# Side-chain replacements in a minibinder against Cas2

The starting design is an 88-residue helical minibinder whose second and third helices lie across the strands of its target, the CRISPR-associated endoribonuclease Cas2 from Haloferacaceae.

Target sequence: MVHLIVIYDAKAERTRHYRTYLRRHLTHLQQSVFEGDVTAGTADEIRETMDGLVSESAYDAAVVYEVSSQSYLKREAYGDDPADDKHIL

Starting binder sequence: MSERFEKLLKEIEKEKEEAERIIRELKEKGEDEELEQYYENYLTALEIFIRILKSMMENGESDEAADQMKERFLSMVKFMAKAYERRQ

Modelled complex:
Amino acid sequence: MVHLIVIYDAKAERTRHYRTYLRRHLTHLQQSVFEGDVTAGTADEIRETMDGLVSESAYDAAVVYEVSSQSYLKREAYGDDPADDKHIL
Amino acid sequence: MSERFEKLLKEIEKEKEEAERIIRELKEKGEDEELEQYYENYLTALEIFIRILKSMMENGESDEAADQMKERFLSMVKFMAKAYERRQ
């Protein structure tokens, strides 16, 4: 089992795609914040799905954090990440 | 208990108290739902970070691990802040 935290930023008309998928695997903590324990295989599926969803929009971004004994809050970002300094002028 | 972890935990707990106060003020005014939502997300991030920090301290993690965790937290907060800013 691995512990994941997923956050995203999406256009209002697209937020349901993230919500309906993530609720299958994780607990909805806040509007765009999900958390829970999943198998390693489900964690891979979640990452692939986030990558797929953000690819459908020039605006969308998602970040998957993995919490483990080897890496507390390993960060993987997908899409147009607003925290990316290259996007900030 | 590590001094670095204790300092970081105290800093985050202070931020949590301030966020809770700001959220109460925003709800009382009822004038800015987007800013209220930003602070609700921020408070959720603080709560997550506190829980993980306490687990790391319990497991005797290194000061280097605490520094990495702080960096990850700041990245999460930056994502939320920049997401809010670009929606304005």

From helix 2, T44, I48 and I52 cover target residues including L29, I5 and L73, while R51 forms a salt bridge with target E35. From helix 3, F79 rests among target I7, Y8, A61 and V63, and R86 and R87 both pair with target D9. All structures and effects on binding here are computed, not measured.

## 1. I52V and K78L

The binder bearing I52V and K78L is predicted to stick to the target less well than the starting design. In helix 2, the shorter valine still reaches target Y72 but loses V67 and L73. In helix 3, leucine gives up the lysine's salt bridge to target D85 and its backbone hydrogen bond to target A83. Either loss could matter, and neither replacement is kept.

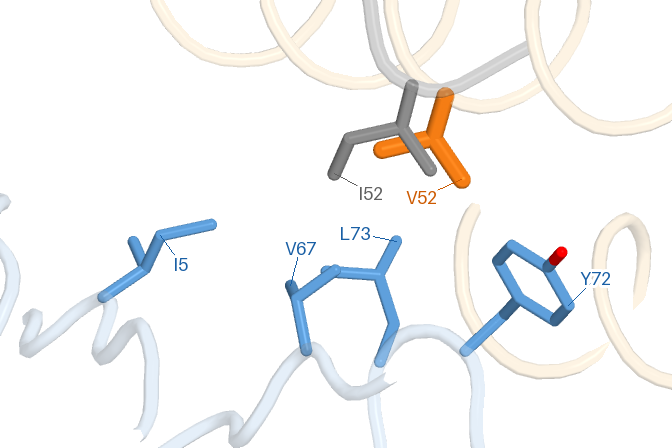
I52V beside target I5, V67, Y72 and L73, with the old side chain gray, the new one orange and target residues blue. Throughout, dashed lines are the polar contacts of just the one model drawn; the discussion ignores those that don't recur across predictions.

## 2. R51M and R72H

R51M with R72H versus the starting design: a large predicted advantage to the starting design. The variant cannot be placed reliably, so its contacts are unknown. Methionine cannot keep the salt bridge to target E35, and histidine may be too short to copy the arginine's hydrogen bond to the target L73 backbone.

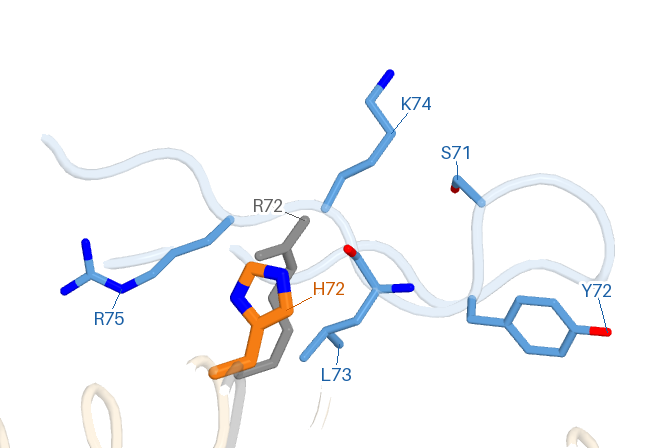
R72H near target Y72, L73 and R75.

## 3. F79Y and R86K

In the modelled complex, F79Y with R86K sharply reduces affinity, leaving no trustworthy binding arrangement. Binder F79 occupies a largely nonpolar patch where an added hydroxyl may fit poorly. Binder R86 bridges target D9 and D80, a spread that lysine may struggle to cover.

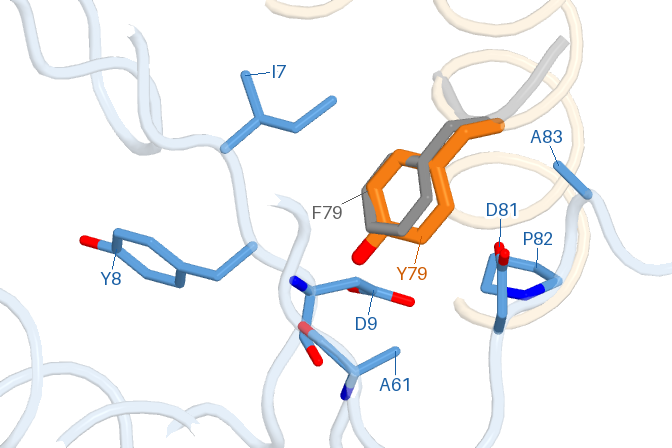
F79Y, laid onto the earlier design's pose, among target I7, Y8, D9 and A61.

## 4. N41D and R86K

With N41D and R86K, the binder is expected to hold the target less well than the starting design. D41, in helix 2, gains a hydrogen bond to the target Q31 backbone. K86 keeps target D9 and Y59 but loses D80 and P82, and binder M76 parts from target Y65. These losses may outweigh the gain.

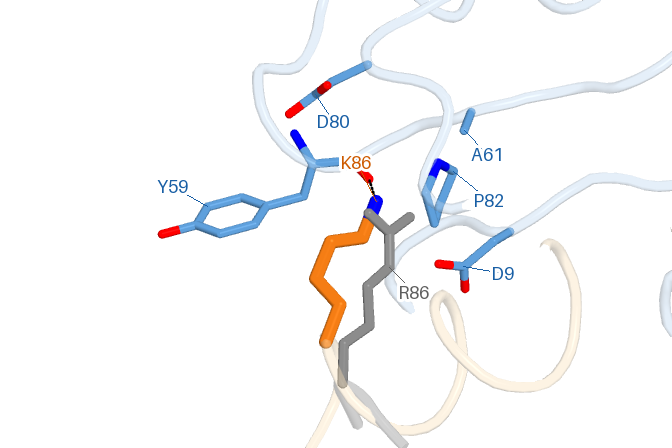
R86K near target D9, Y59, D80 and P82.

## 5. F79Y and R87Y

Against the starting design, F79Y with R87Y is at a large computed disadvantage. Its position on the target is uncertain. Tyrosine cannot form R87's salt bridge to target D9. Both variants containing F79Y fare badly, which casts suspicion on the hydroxyl without isolating it.

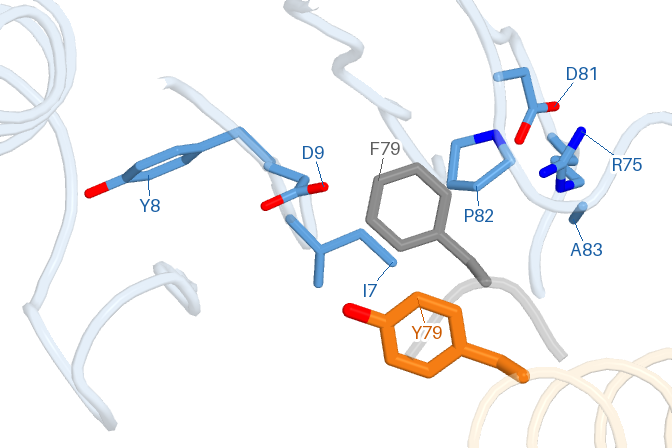
F79Y, overlaid on the earlier design's pose, beside target I7, Y8, D9 and P82.

## 6. E61V and R86I

E61V with R86I is predicted to be a strongly affinity-reducing change, and no dependable complex emerges. Valine cannot make the hydrogen bond from the binder's loop residue E61 to target Y72. Isoleucine removes the positive charge facing target D9 and D80, plausibly a costly loss. The starting design stays.

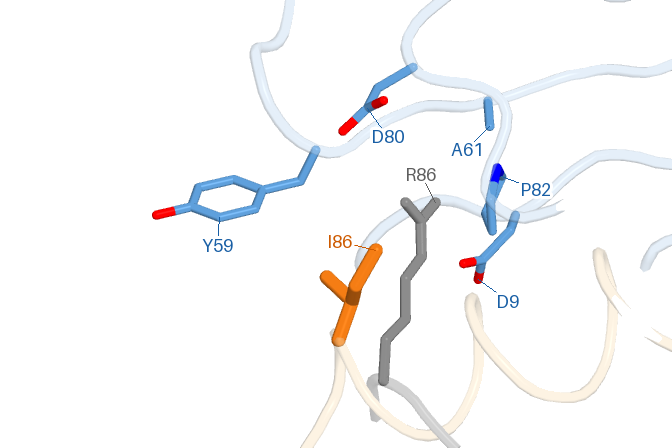
R86I near target D9, Y59 and D80.

## 7. E61K and R72M

The binder carrying E61K and R72M sticks better than the starting design in the prediction. K61 leaves target Y72, hydrogen-bonds to the S69 backbone and lies against S71. M72 trades a backbone hydrogen bond for nonpolar contact with target Y65 while still touching L73, a surface that probably suits an uncharged chain. The credit cannot be divided, and both replacements carry forward into the best design so far.

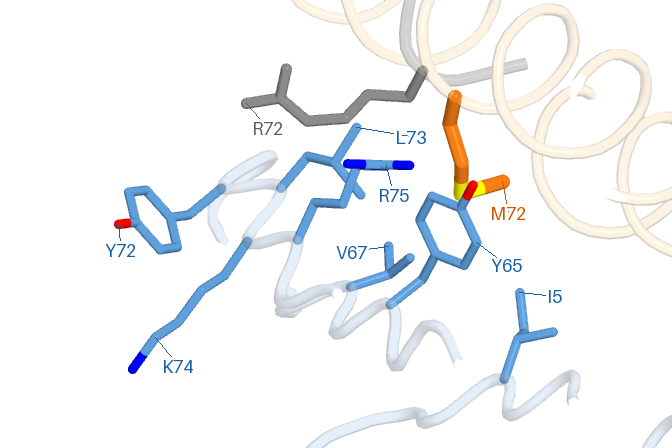
R72M among target I5, Y65, V67 and L73.

## 8. S75R and K82H

S75R with K82H versus the best design so far: predicted binding heavily favors the existing design. Binder S75, in helix 3, hydrogen-bonds to target Y65 and R75. Arginine loses those bonds and puts a positive charge beside the target's own R75. That repulsion probably outweighs the new hydrogen bond from H82 to target D80.

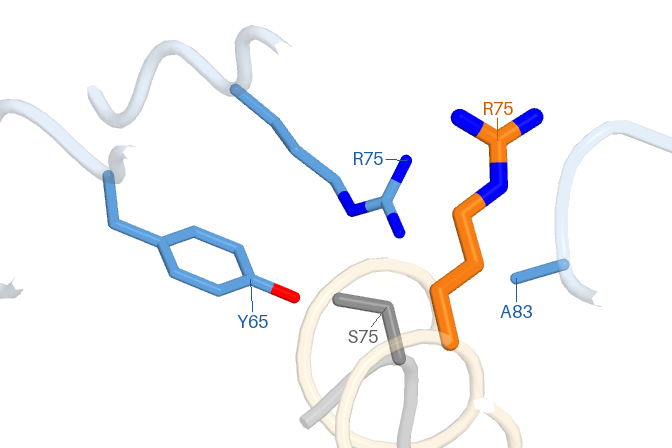
Binder S75R beside target Y65, R75 and A83.

## 9. E40M and R86K

E40M with R86K is roughly affinity-neutral in the modelled complex and is not adopted. M40, like the glutamate, only grazes target Q30. In the best design so far, R86 no longer reaches target D80, and lysine reproduces its links to D9 and Y59. This may explain why lysine is tolerated here.

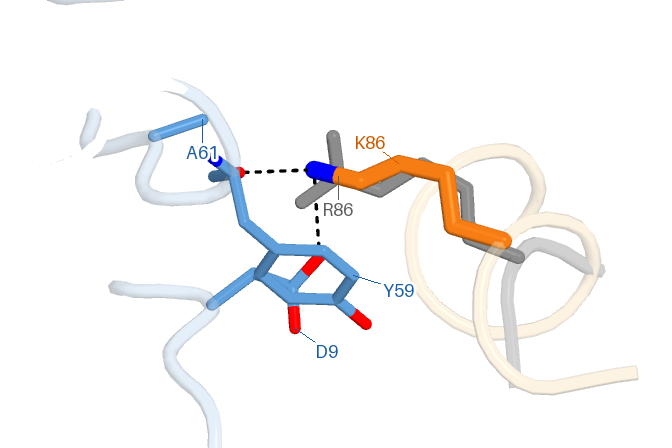
R86K beside target D9, Y59 and A61.

## 10. E40D and A65V

The binder bearing E40D and A65V is predicted to stick about as well as the best design so far, which stays. D40 settles against target Q30, but binder Q37 loses its hydrogen bond to that residue. In helix 3, valine drops the alanine's faint contact with target S71. Both positions appear peripheral.

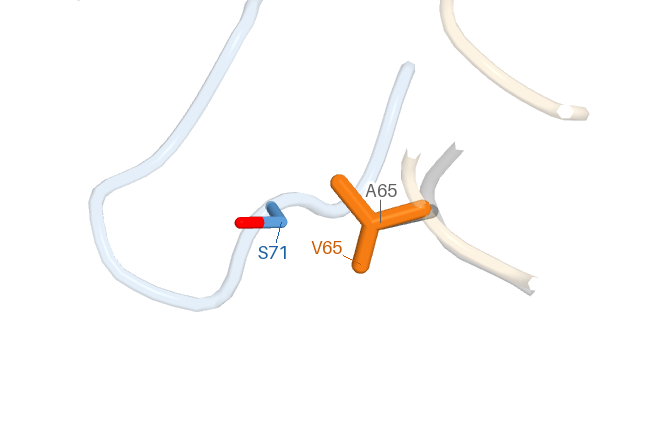
A65V near target S71.

## 11. K61R and R87L

K61R with R87L versus the best design so far: the computed advantage goes to the existing design. R61 keeps the bond to the target S69 backbone and adds one to S71. L87 loses both the salt bridge to target D9 and the hydrogen bond to the A10 backbone, making it the likelier liability.

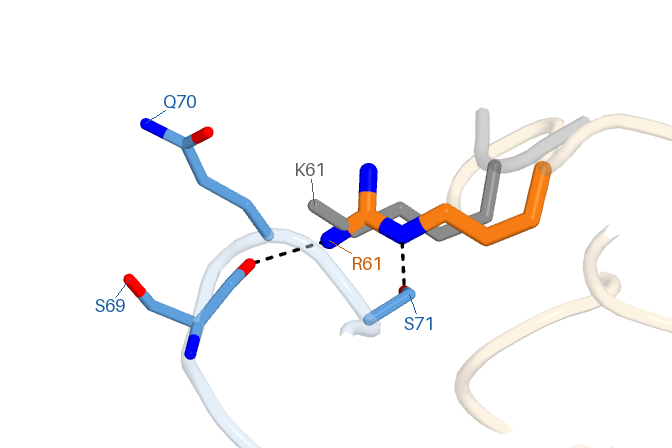
K61R beside target S69, Q70 and S71.

## 12. T44H and R86Y

For the complex, T44H with R86Y brings a large predicted drop in affinity, with no reliable placement of the binder. Histidine may crowd the spot where the small threonine meets target L29 and Q30. Tyrosine, like isoleucine earlier, leaves position 86 without a charge for target D9.

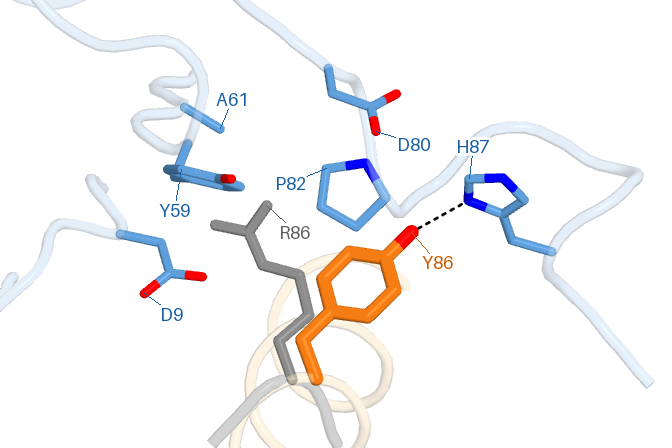
R86Y near target D9, Y59 and D80.

## 13. M72I and F79M

Bearing M72I and F79M, the binder is expected to stick far less well than the best design so far. The modelled arrangement is too uncertain to read. Isoleucine adds branching beside target Y65 and L73, while methionine removes the broad ring covering target I7, Y8 and A61 through V63. Losing that ring is a plausible cause, though untested alone.

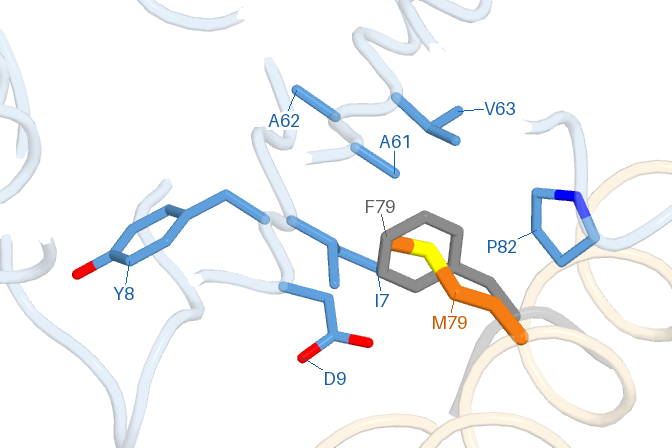
F79M among target I7, Y8, A61, A62 and V63.

## 14. E40K and N59K

E40K with N59K versus the best design so far: predicted advantage to the variant. K40 lies against target Q30, which the glutamate only brushes, while position 59, also in helix 2, has no lasting target contact before or after. The contacts explain little, although added positive charge might suit this acid-rich target. Both replacements join E61K and R72M in the best design so far.

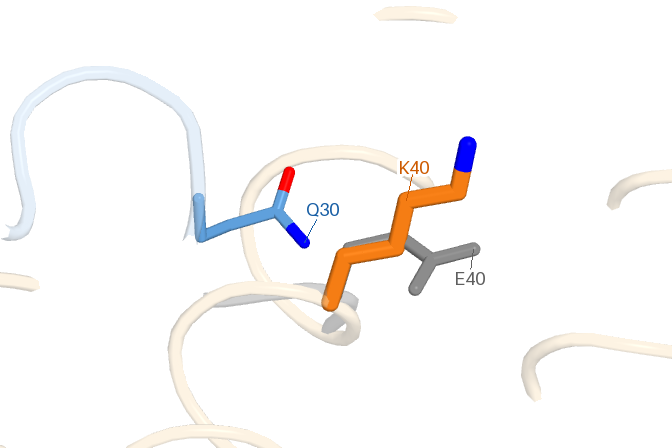
E40K beside target Q30.

## 15. D32N and Q68E

D32N with Q68E is computed to reduce affinity and is set aside. Binder loop position 32 stays clear of the target. In helix 3, Q68 hydrogen-bonds to the target L73 backbone, whereas glutamate hardly reaches that residue. Unlike an amide, a carboxylate cannot donate a hydrogen bond, which may explain the loss. K61 also releases target S69.

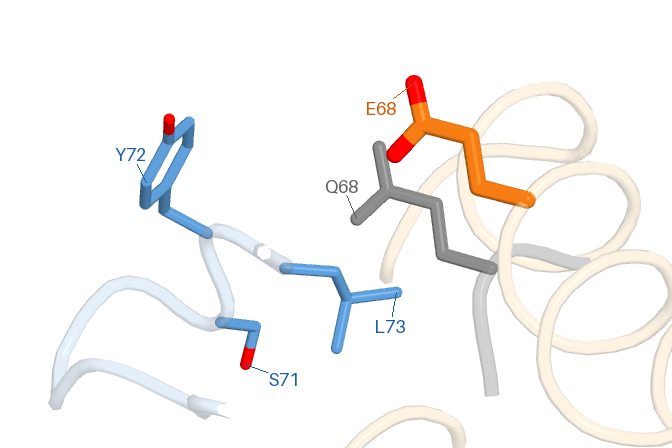
Q68E near target S71, Y72 and L73.

## 16. I48V and M69L

The binder with I48V and M69L is predicted to grip the target less well than the best design so far. V48 keeps target I5 and E35 but loses L29. L69, in helix 3, loses target V67 and only skims L73. Both side chains remain hydrophobic, so their shorter reach is the likely cost.

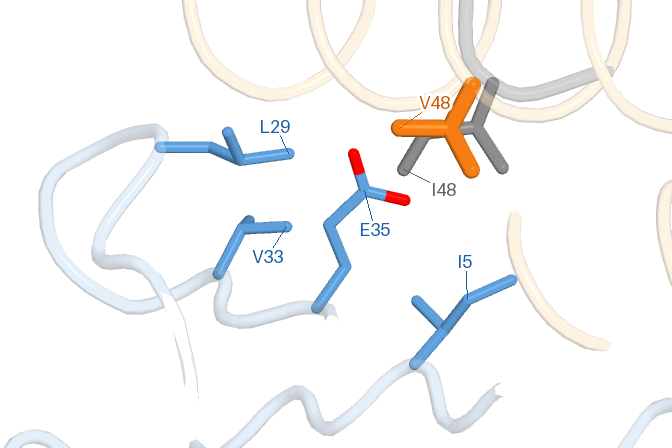
I48V among target I5, L29, V33 and E35.

## 17. I12E and M72V

I12E with M72V versus the best design so far: a predicted near tie, so the existing design stays. Position 12, in helix 1, makes no stable target contact. V72 keeps target Y65 and L73, while contact with I5 passes to binder M76. Tolerance of a branched residue here points toward F79M as the larger problem in step 13.

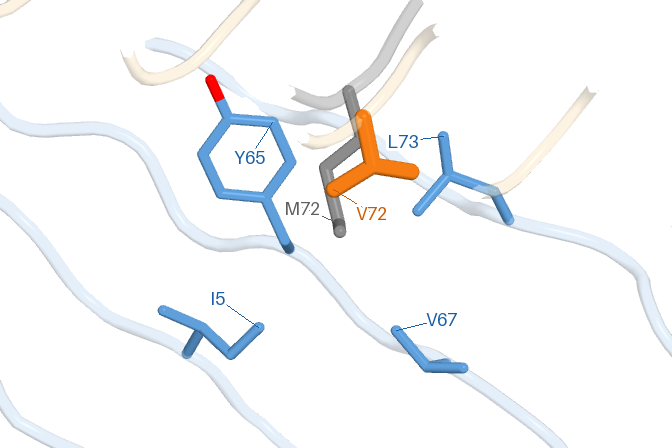
M72V near target I5, Y65, V67 and L73.

## The resulting design and what the target wants

The best design overall comes from step 14 and carries E40K, N59K, E61K and R72M. It is predicted to bind far better than the starting design, with a confidently modelled interface.

Final binder sequence: MSERFEKLLKEIEKEKEEAERIIRELKEKGEDEELEQYYKNYLTALEIFIRILKSMMEKGKSDEAADQMKEMFLSMVKFMAKAYERRQ

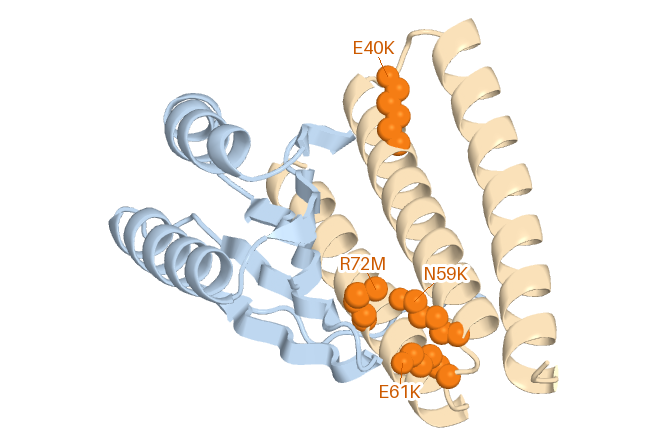
The final complex, with the target pale blue, the binder pale orange and side chains that differ from the start as orange spheres.

Because the replacements come in pairs, single-position preferences are inferences. The predictions favor a nonpolar core with enough reach: binder I48 against target I5 and L29, M69 against V67 and L73, methionine or valine at 72 against Y65 and L73, and the F79 ring over I7, Y8 and V63.

Around this core, they favor positive charge at binder 86 and 87 for target D9, and at 51 for target E35. Lysine can serve at 86 in the later background. They also favor small polar residues at binder 44 and 75, glutamine at 68 for the target L73 backbone, and lysine at 61 for the S69 backbone. Position 40 is permissive, with lysines there and at 59 favored as a pair.

The predictions argue against shortening binder 48, 52 or 69, altering the F79 ring, removing the charges facing target D9 and E35, or placing a positive side chain beside target R75.